Shaping a minibinder against a RelE/ParE family toxin

An arginine stands on one of the target's strands, a long, positively charged side chain in a site it shares with several leucines. The target is a RelE/ParE family toxin from a type II toxin-antitoxin system, and the binder is a helical protein of 90 residues. All structures here are models, and every verdict on binding is a prediction drawn from them, not a measurement.

Target sequence: MIEIYFSQKAARQIKKLNKEAQKQIKKWKEEMQSLESPNQKGKALKGNLKGLWRYRINDYRLICLNDDKKLTILCLEVGHRKEIYKP

Starting binder: VSKALENRARNFRKAFKDLEKSLKKHGLGGNRRVRRLARRMRKLFREFRRLFKEGKKSNKQRLMEIIEDIAIILVKLEDILETYEKKAKQ

Here is the predicted structure of the unmutated complex.
């Protein structure tokens, strides 16, 4: 089973979202946990960035650290798609 | 645990250097967001190196947070490069 964790930052970000967004993220979490590998969905970064993945959930985007050997996903940041790229 | 964090930092530093080269190649070295993110990245690597050399157990949480912040910035820089590449094809 893939284990999915949220960093303190991501957890705080999720708490600020409305209930529908939190439900969508929970649904995504359940979907990912049923996969054989955390790398079956989402988009990997190029080059020597093994383990960094991006996931899209409707209007939200997740930045995650994945460990294929441990079958874990650590969500580092959750935000609205337009806002996640602001400095 | 500390060795795993150091390995991750080393890999991320290499990835950052490669990403900077690609951004410059596409004319994005002067982009305001790229410069701001790169400055933050360099500060994070300096803090990581300093805290890692201290070797204190109390620094472990901060070291992990630095790695997480570096990872986030790497994704943001890649997204900028990717957006530019898509616009160039239109």
């Amino acid at each position: 089973m893939i284990e999915i964790y949220f960093s303190q930052k991501a957890a705080r970000q999720i708490k600020k979202l409305n209930k529908e967004a939190q439900k969508q993220i929970k649904k995504w979490k359940e979907e990912m946990q049923s996969l054989e590998s955390p790398n079956q969905k989402g988009k990997a970064l190029k080059g020597n960035l093994k383990g960094l993945w991006r996931y899209r959930i409707n209007d939200y985007r997740l930045i995650c650290l994945n460990d294929d050997k441990k079958l874990t996903i650590l969500c580092l940041e959750v935000g609205h798609r337009k806002e996640i790229y602001k400095p | 645990v500390s060795k795993a964090l150091e390995n991750r930092a080393r890999n991320f530093r290499k990835a950052f250097k490669d990403l900077e080269k690609s951004l410059k190649k596409h004319g994005l070295g002067g982009n305001r967001r790229v410069r701001r993110l790169a400055r933050r990245m360099r500060k994070l690597f300096r803090e990581f190196r300093r805290l890692f050399k201290e070797g204190k157990k109390s620094n472990k949480q901060r070291l992990m947070e630095i790695i997480e912040d570096i990872a986030i910035i790497l994704v943001k820089l890649e997204d900028i490069l990717e957006t530019y590449e898509k616009k160039a094809k239109q």

The binder's third helix makes most of the starting contacts, including salt bridges to that arginine, Arg54. Each design is made from and compared with the template, the best sequence so far.

1. E78L is predicted to leave binding about the same. The binder's Glu78, on the third helix, lies against the target's Leu45 and Lys46, while leucine keeps only Leu45. Salt bridges from the binder's Glu82 to Lys43 and Glu85 to Lys46 also disappear, so these surface pairs may contribute little. The template stands.

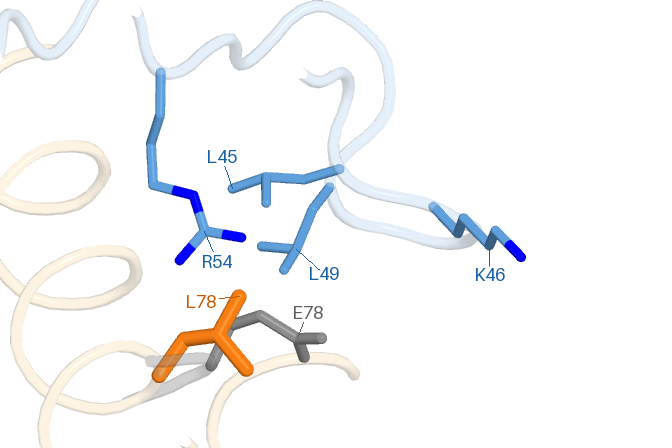
E78L near the target's Leu45 and Lys46, with the old side chain in gray, the new one in orange and target residues in blue. The close-ups each come from a single predicted structure, whose polar contacts are dashed; a bond that most other predictions lack is treated as absent in the text.

2. Together, I72T and K76H are expected to make little difference. On the third helix, the smaller Thr72 only grazes the target's Leu76 and Glu77, where isoleucine rested. His76 trades lysine's salt bridge with Glu77 for a hydrogen bond. The binder's Ala15 gains a contact with Asn48, while its Arg33 loses a hydrogen bond to the Tyr85 backbone. Neither edit is kept.

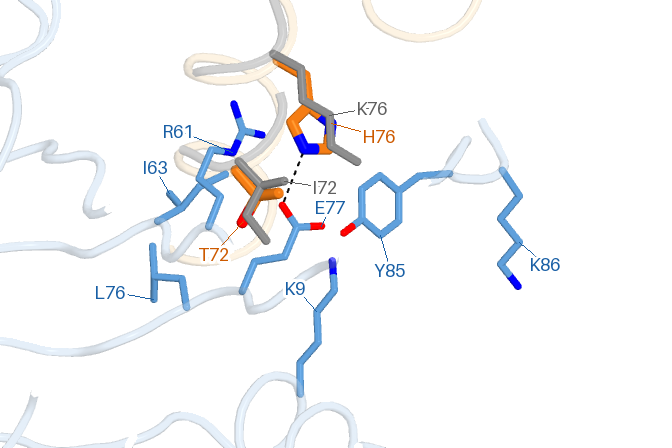
I72T and K76H beside the target's Lys9, Leu76 and Glu77.

3. K76Q with D79S is predicted to impair binding severely. No reliable complex emerges, so only the old contacts offer clues. The binder's Lys76 pairs with Glu77, and its Asp79 pairs with Arg54 and Arg61 while touching Tyr85. Neutral replacements cannot form these salt bridges, a plausible cause, though the blame cannot be divided.

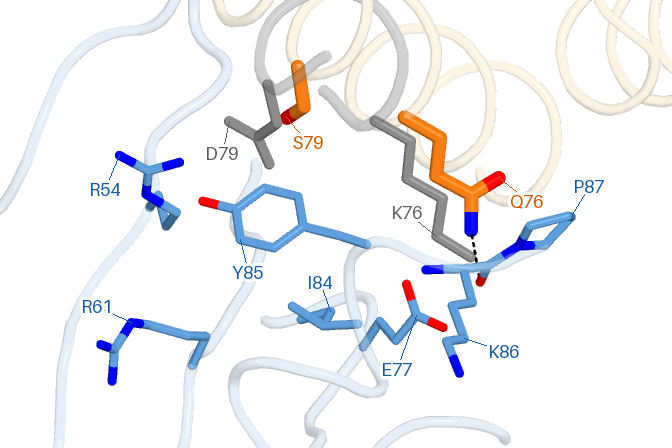
K76Q and D79S with the target's Arg54, Arg61, Glu77 and Tyr85.

4. The combination of L37R, N59D and K76H is expected to help. Arg37, on the binder's second helix, brushes the target's Lys86, where leucine had no lasting contact. Position 59, on the third helix, stays out of the interface, and His76 again hydrogen-bonds to Glu77. These modest changes single out no cause, and all three edits enter the template.

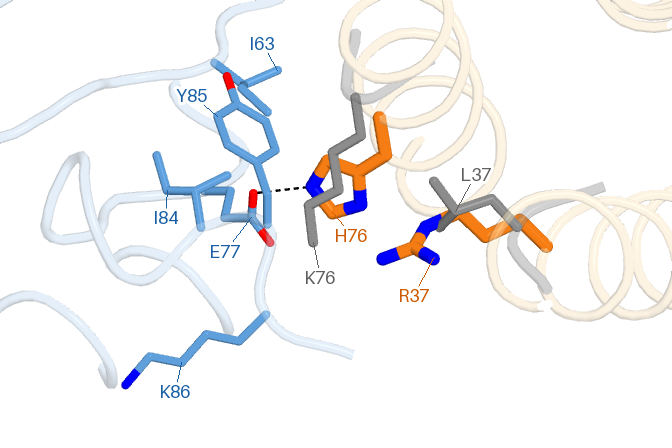
L37R and K76H near the target's Glu77 and Lys86.

5. R37E, E68Q and L74F are expected to hurt badly, and the model finds no convincing placement for the binder. In the template, Arg37 skims the target's Lys86, Glu68 rests on the target's Leu74 and Leu76, and the binder's own Leu74 meets Leu49 and Leu52. Phenylalanine may crowd that last pair, but the two charge changes could also be responsible.

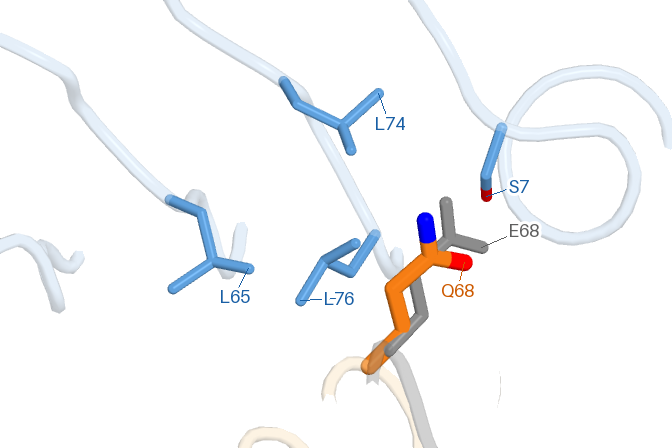
E68Q beside the target's Leu65, Leu74 and Leu76.

6. I67V paired with E78Q is predicted to improve binding. The binder's position 67, on the third helix, has no persistent target contact before or after. Gln78 keeps glutamate's contact with Leu45 and adds Leu49. An uncharged amide may sit more comfortably beside these leucines, although the valine could matter through the binder's own packing. Both edits carry forward.

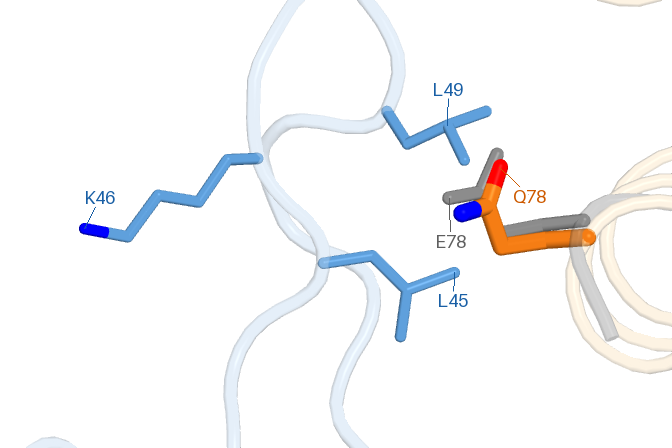
E78Q next to the target's Leu45, Lys46 and Leu49.

7. On its own, L74A is expected to help. The binder's leucine presses against the target's Leu49, whereas alanine hardly reaches it, and Phe12 on the first helix now contacts Leu49. Removing bulk may let the two helices settle better around this loop residue, which would also fit the poor prediction for the design containing Phe74. Ala74 joins the template.

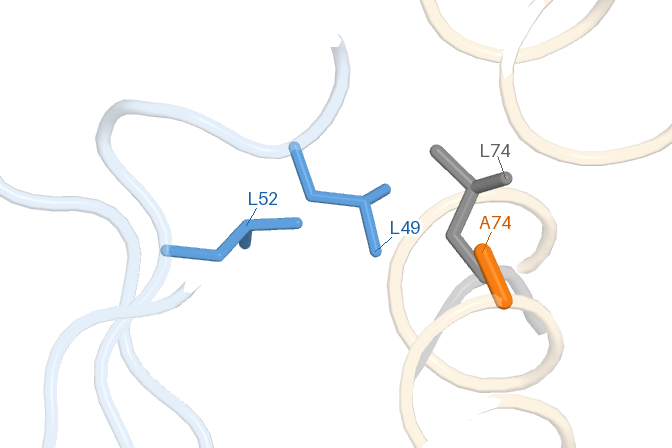
L74A facing the target's Leu49 and Leu52.

8. With K14D and D79N, the prediction is sharply impaired binding. Position 14, on the binder's first helix, only grazes Asn48 either way. Asn79 still touches Tyr85, but a hydrogen bond to Arg54 replaces the salt bridges to Arg54 and Arg61. The binder's Ala15, Val75 and Gln78 also lose contacts with Leu49, Arg54 and Leu45, respectively. Asparagine resembles aspartate in shape, so the missing charge is the likeliest explanation, though neither edit is tested alone.

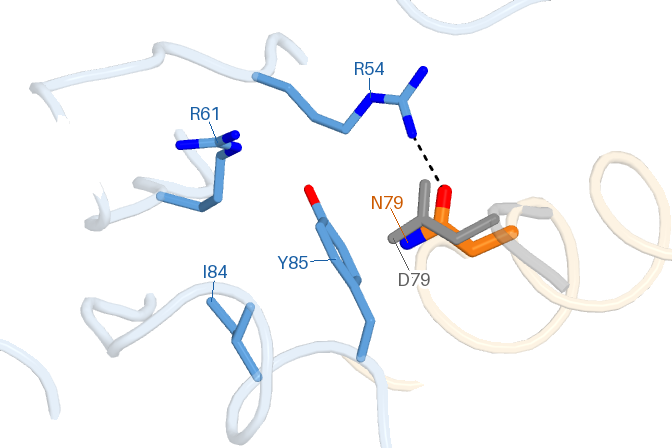
D79N with the target's Arg54, Arg61 and Tyr85.

9. R36I, I72W and V75I are predicted to impair binding greatly, leaving no dependable model of the complex. The template's Arg36, on the second helix, hardly meets Pro87. Its Ile72, however, lies against Lys9, Leu76 and Glu77, and Val75 nestles among Leu45, Leu52, Arg54 and Ile63. Enlarging these well-surrounded side chains may keep the third helix from seating.

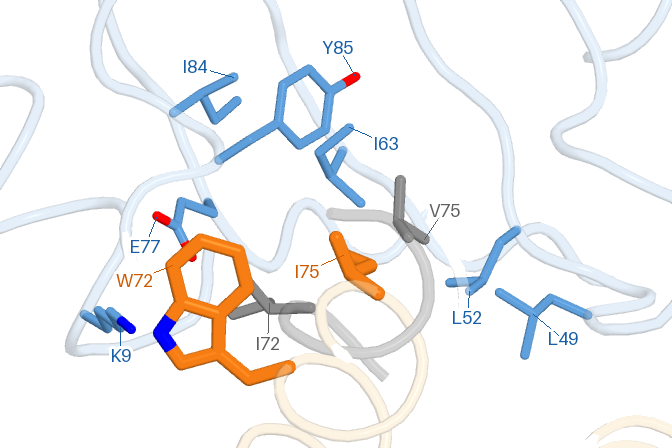
I72W and V75I near the target's Lys9, Leu52, Ile63 and Glu77.

10. H76Y is expected to hurt considerably. The binder's tyrosine preserves histidine's hydrogen bond to Glu77 and adds a contact with Ile84, but neighboring Val75 loses the target's Leu52. Flexible lysine and compact histidine are both accommodated here, so the larger rigid ring may nudge the helix out of position. His76 stays.

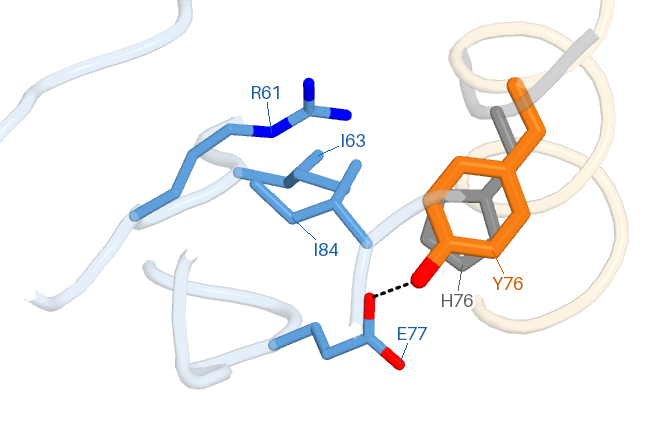
H76Y beside the target's Glu77 and Ile84.

11. F12Y is predicted to improve binding. This first-helix ring covers the target's Leu49 and Leu52 with or without the hydroxyl. Elsewhere, the binder's Ala74 makes firmer contact with Leu49, and Glu82 forms a salt bridge with Lys43. The hydroxyl has no evident partner, so the gain may come from a small adjustment in how the binder sits. The template takes Tyr12.

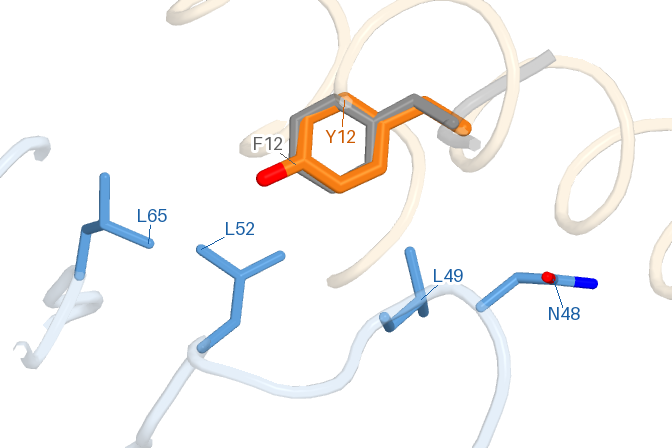
F12Y with the target's Asn48, Leu49 and Leu52.

12. K14R and V75L together are expected to hurt a great deal, and no credible bound arrangement appears. The binder's Lys14 touches Asn48, and arginine retains its charge. Val75 is enclosed by Leu45, Leu52, Arg54 and Ile63, making the longer leucine the stronger suspect. That echoes the design with Ile75, although both carry other edits.

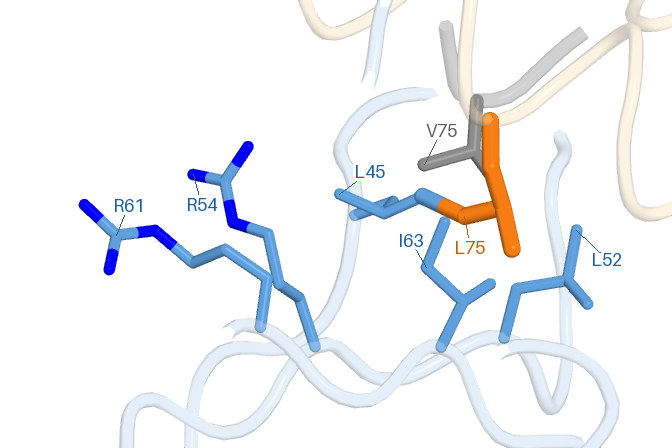
V75L among the target's Leu45, Leu52, Arg54 and Ile63.

13. For I80L, predicted binding is essentially unchanged. Neither side chain at this third-helix position keeps in contact with the target, and one hydrophobic residue presumably serves about as well as the other. The template retains isoleucine.

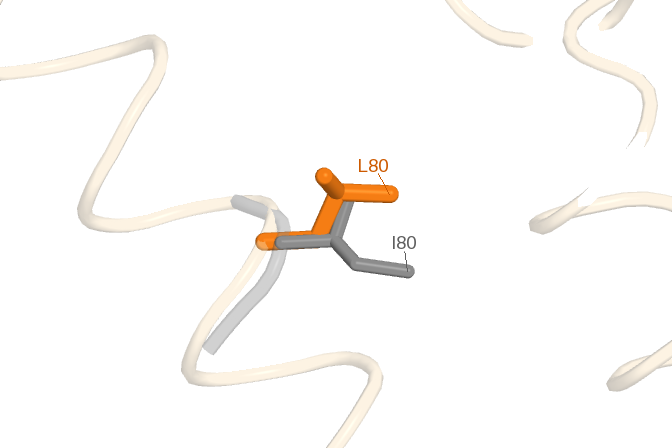
I80L, with no target residue close enough to be drawn.

14. A15L, E65R and E82N are predicted to impair binding heavily, with no trustworthy complex to inspect. In the template, Ala15 on the first helix fits against Asn48 and Leu49. On the third, Glu65 brushes Gln8, and Glu82 pairs with Lys43 and Arg54. Added bulk at the target's loop and lost negative charge near its basic residues are both plausible causes.

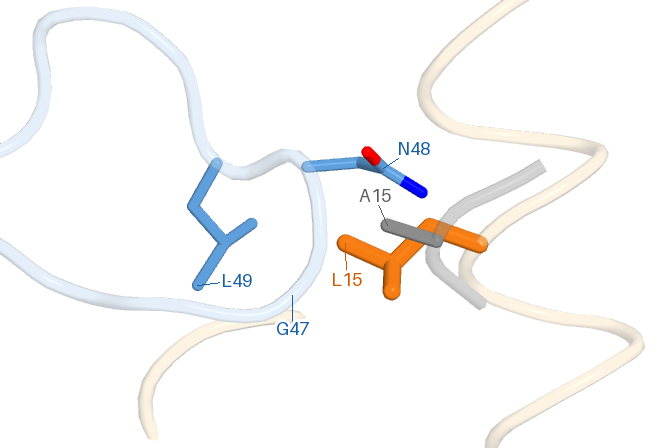
A15L against the target's Gly47, Asn48 and Leu49.

15. The set K14P, A15L and E65K is expected to hurt substantially. The binder's positions 14 and 15 both lose Asn48, though Leu15 still touches Leu49, and Lys65 gives up glutamate's faint contact with Gln8. The binder's Tyr12 also leaves Leu49, while Asp69 and Ile72 lose Lys9. Proline may distort the first helix, but leucine at 15 and a charge reversal at 65 are shared with the previous design, so the cause remains open.

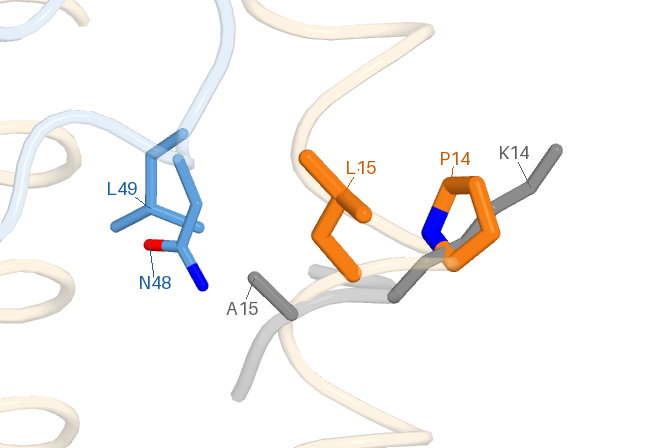
K14P and A15L near the target's Asn48 and Leu49.

16. I72L alone is predicted to impair binding markedly. Leucine keeps isoleucine's contacts with the target's Lys9, Leu76 and Glu77 and adds Ile63, yet the binder's Asp69 and Glu82 lose their salt bridges to Lys9 and Lys43. The contacts only partly explain so large a drop. Since the design with threonine held level and the one with tryptophan fared poorly, this spot may favor branching close to the backbone. Ile72 remains.

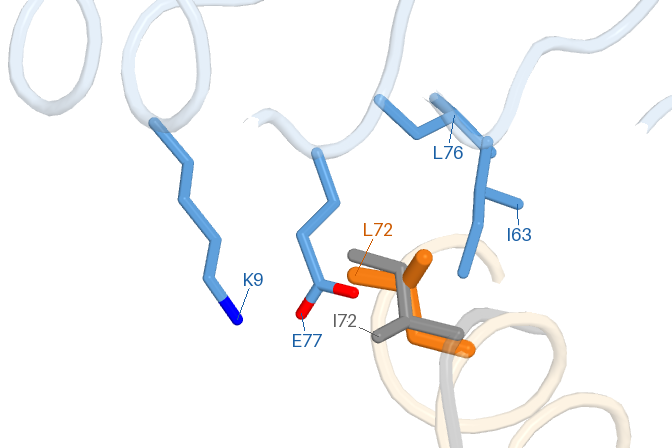
I72L with the target's Lys9, Ile63, Leu76 and Glu77.

The best overall is design 11, which carries F12Y, L37R, N59D, I67V, L74A, K76H and E78Q. It is predicted to bind far better than the starting sequence, and its interface is modeled with confidence.

Final binder: VSKALENRARNYRKAFKDLEKSLKKHGLGGNRRVRRRARRMRKLFREFRRLFKEGKKSDKQRLMEIVEDIAIIAVHLQDILETYEKKAKQ

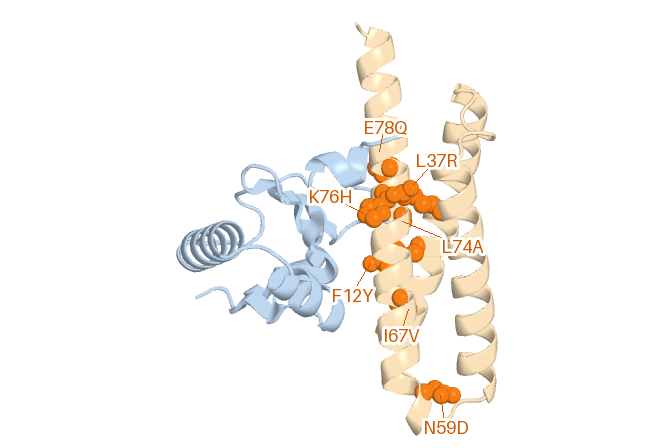
The final complex, with the target in pale blue, the binder in pale orange and side chains that differ from the start as orange spheres.

For this target, the predictions favor a closely fitted third helix with acidic residues facing the basic ones. The binder's Asp79 pairs with Arg54 and Arg61, while Glu82 meets Lys43 and Arg54, and Asp69 meets Lys9. The hydrophobic center appears to suit compact, branched side chains: Val75 among the target's Leu45, Leu52 and Ile63, and Ile72 against its Leu76. Histidine at binder position 76 supplies a polar partner for Glu77.

Around the target's Leu49 and Leu52, the best supported choices are tyrosine at binder position 12 and alanine at 74, each favored as a single edit. Ala15 and Gln78 complete the fit along that loop, on less direct evidence. The predictions argue most clearly against leucine at 72 and tyrosine at 76, even though each adds a contact. Designs with combined edits also caution against neutralizing Asp79, enlarging positions 15, 74 or 75, and placing proline in the first helix.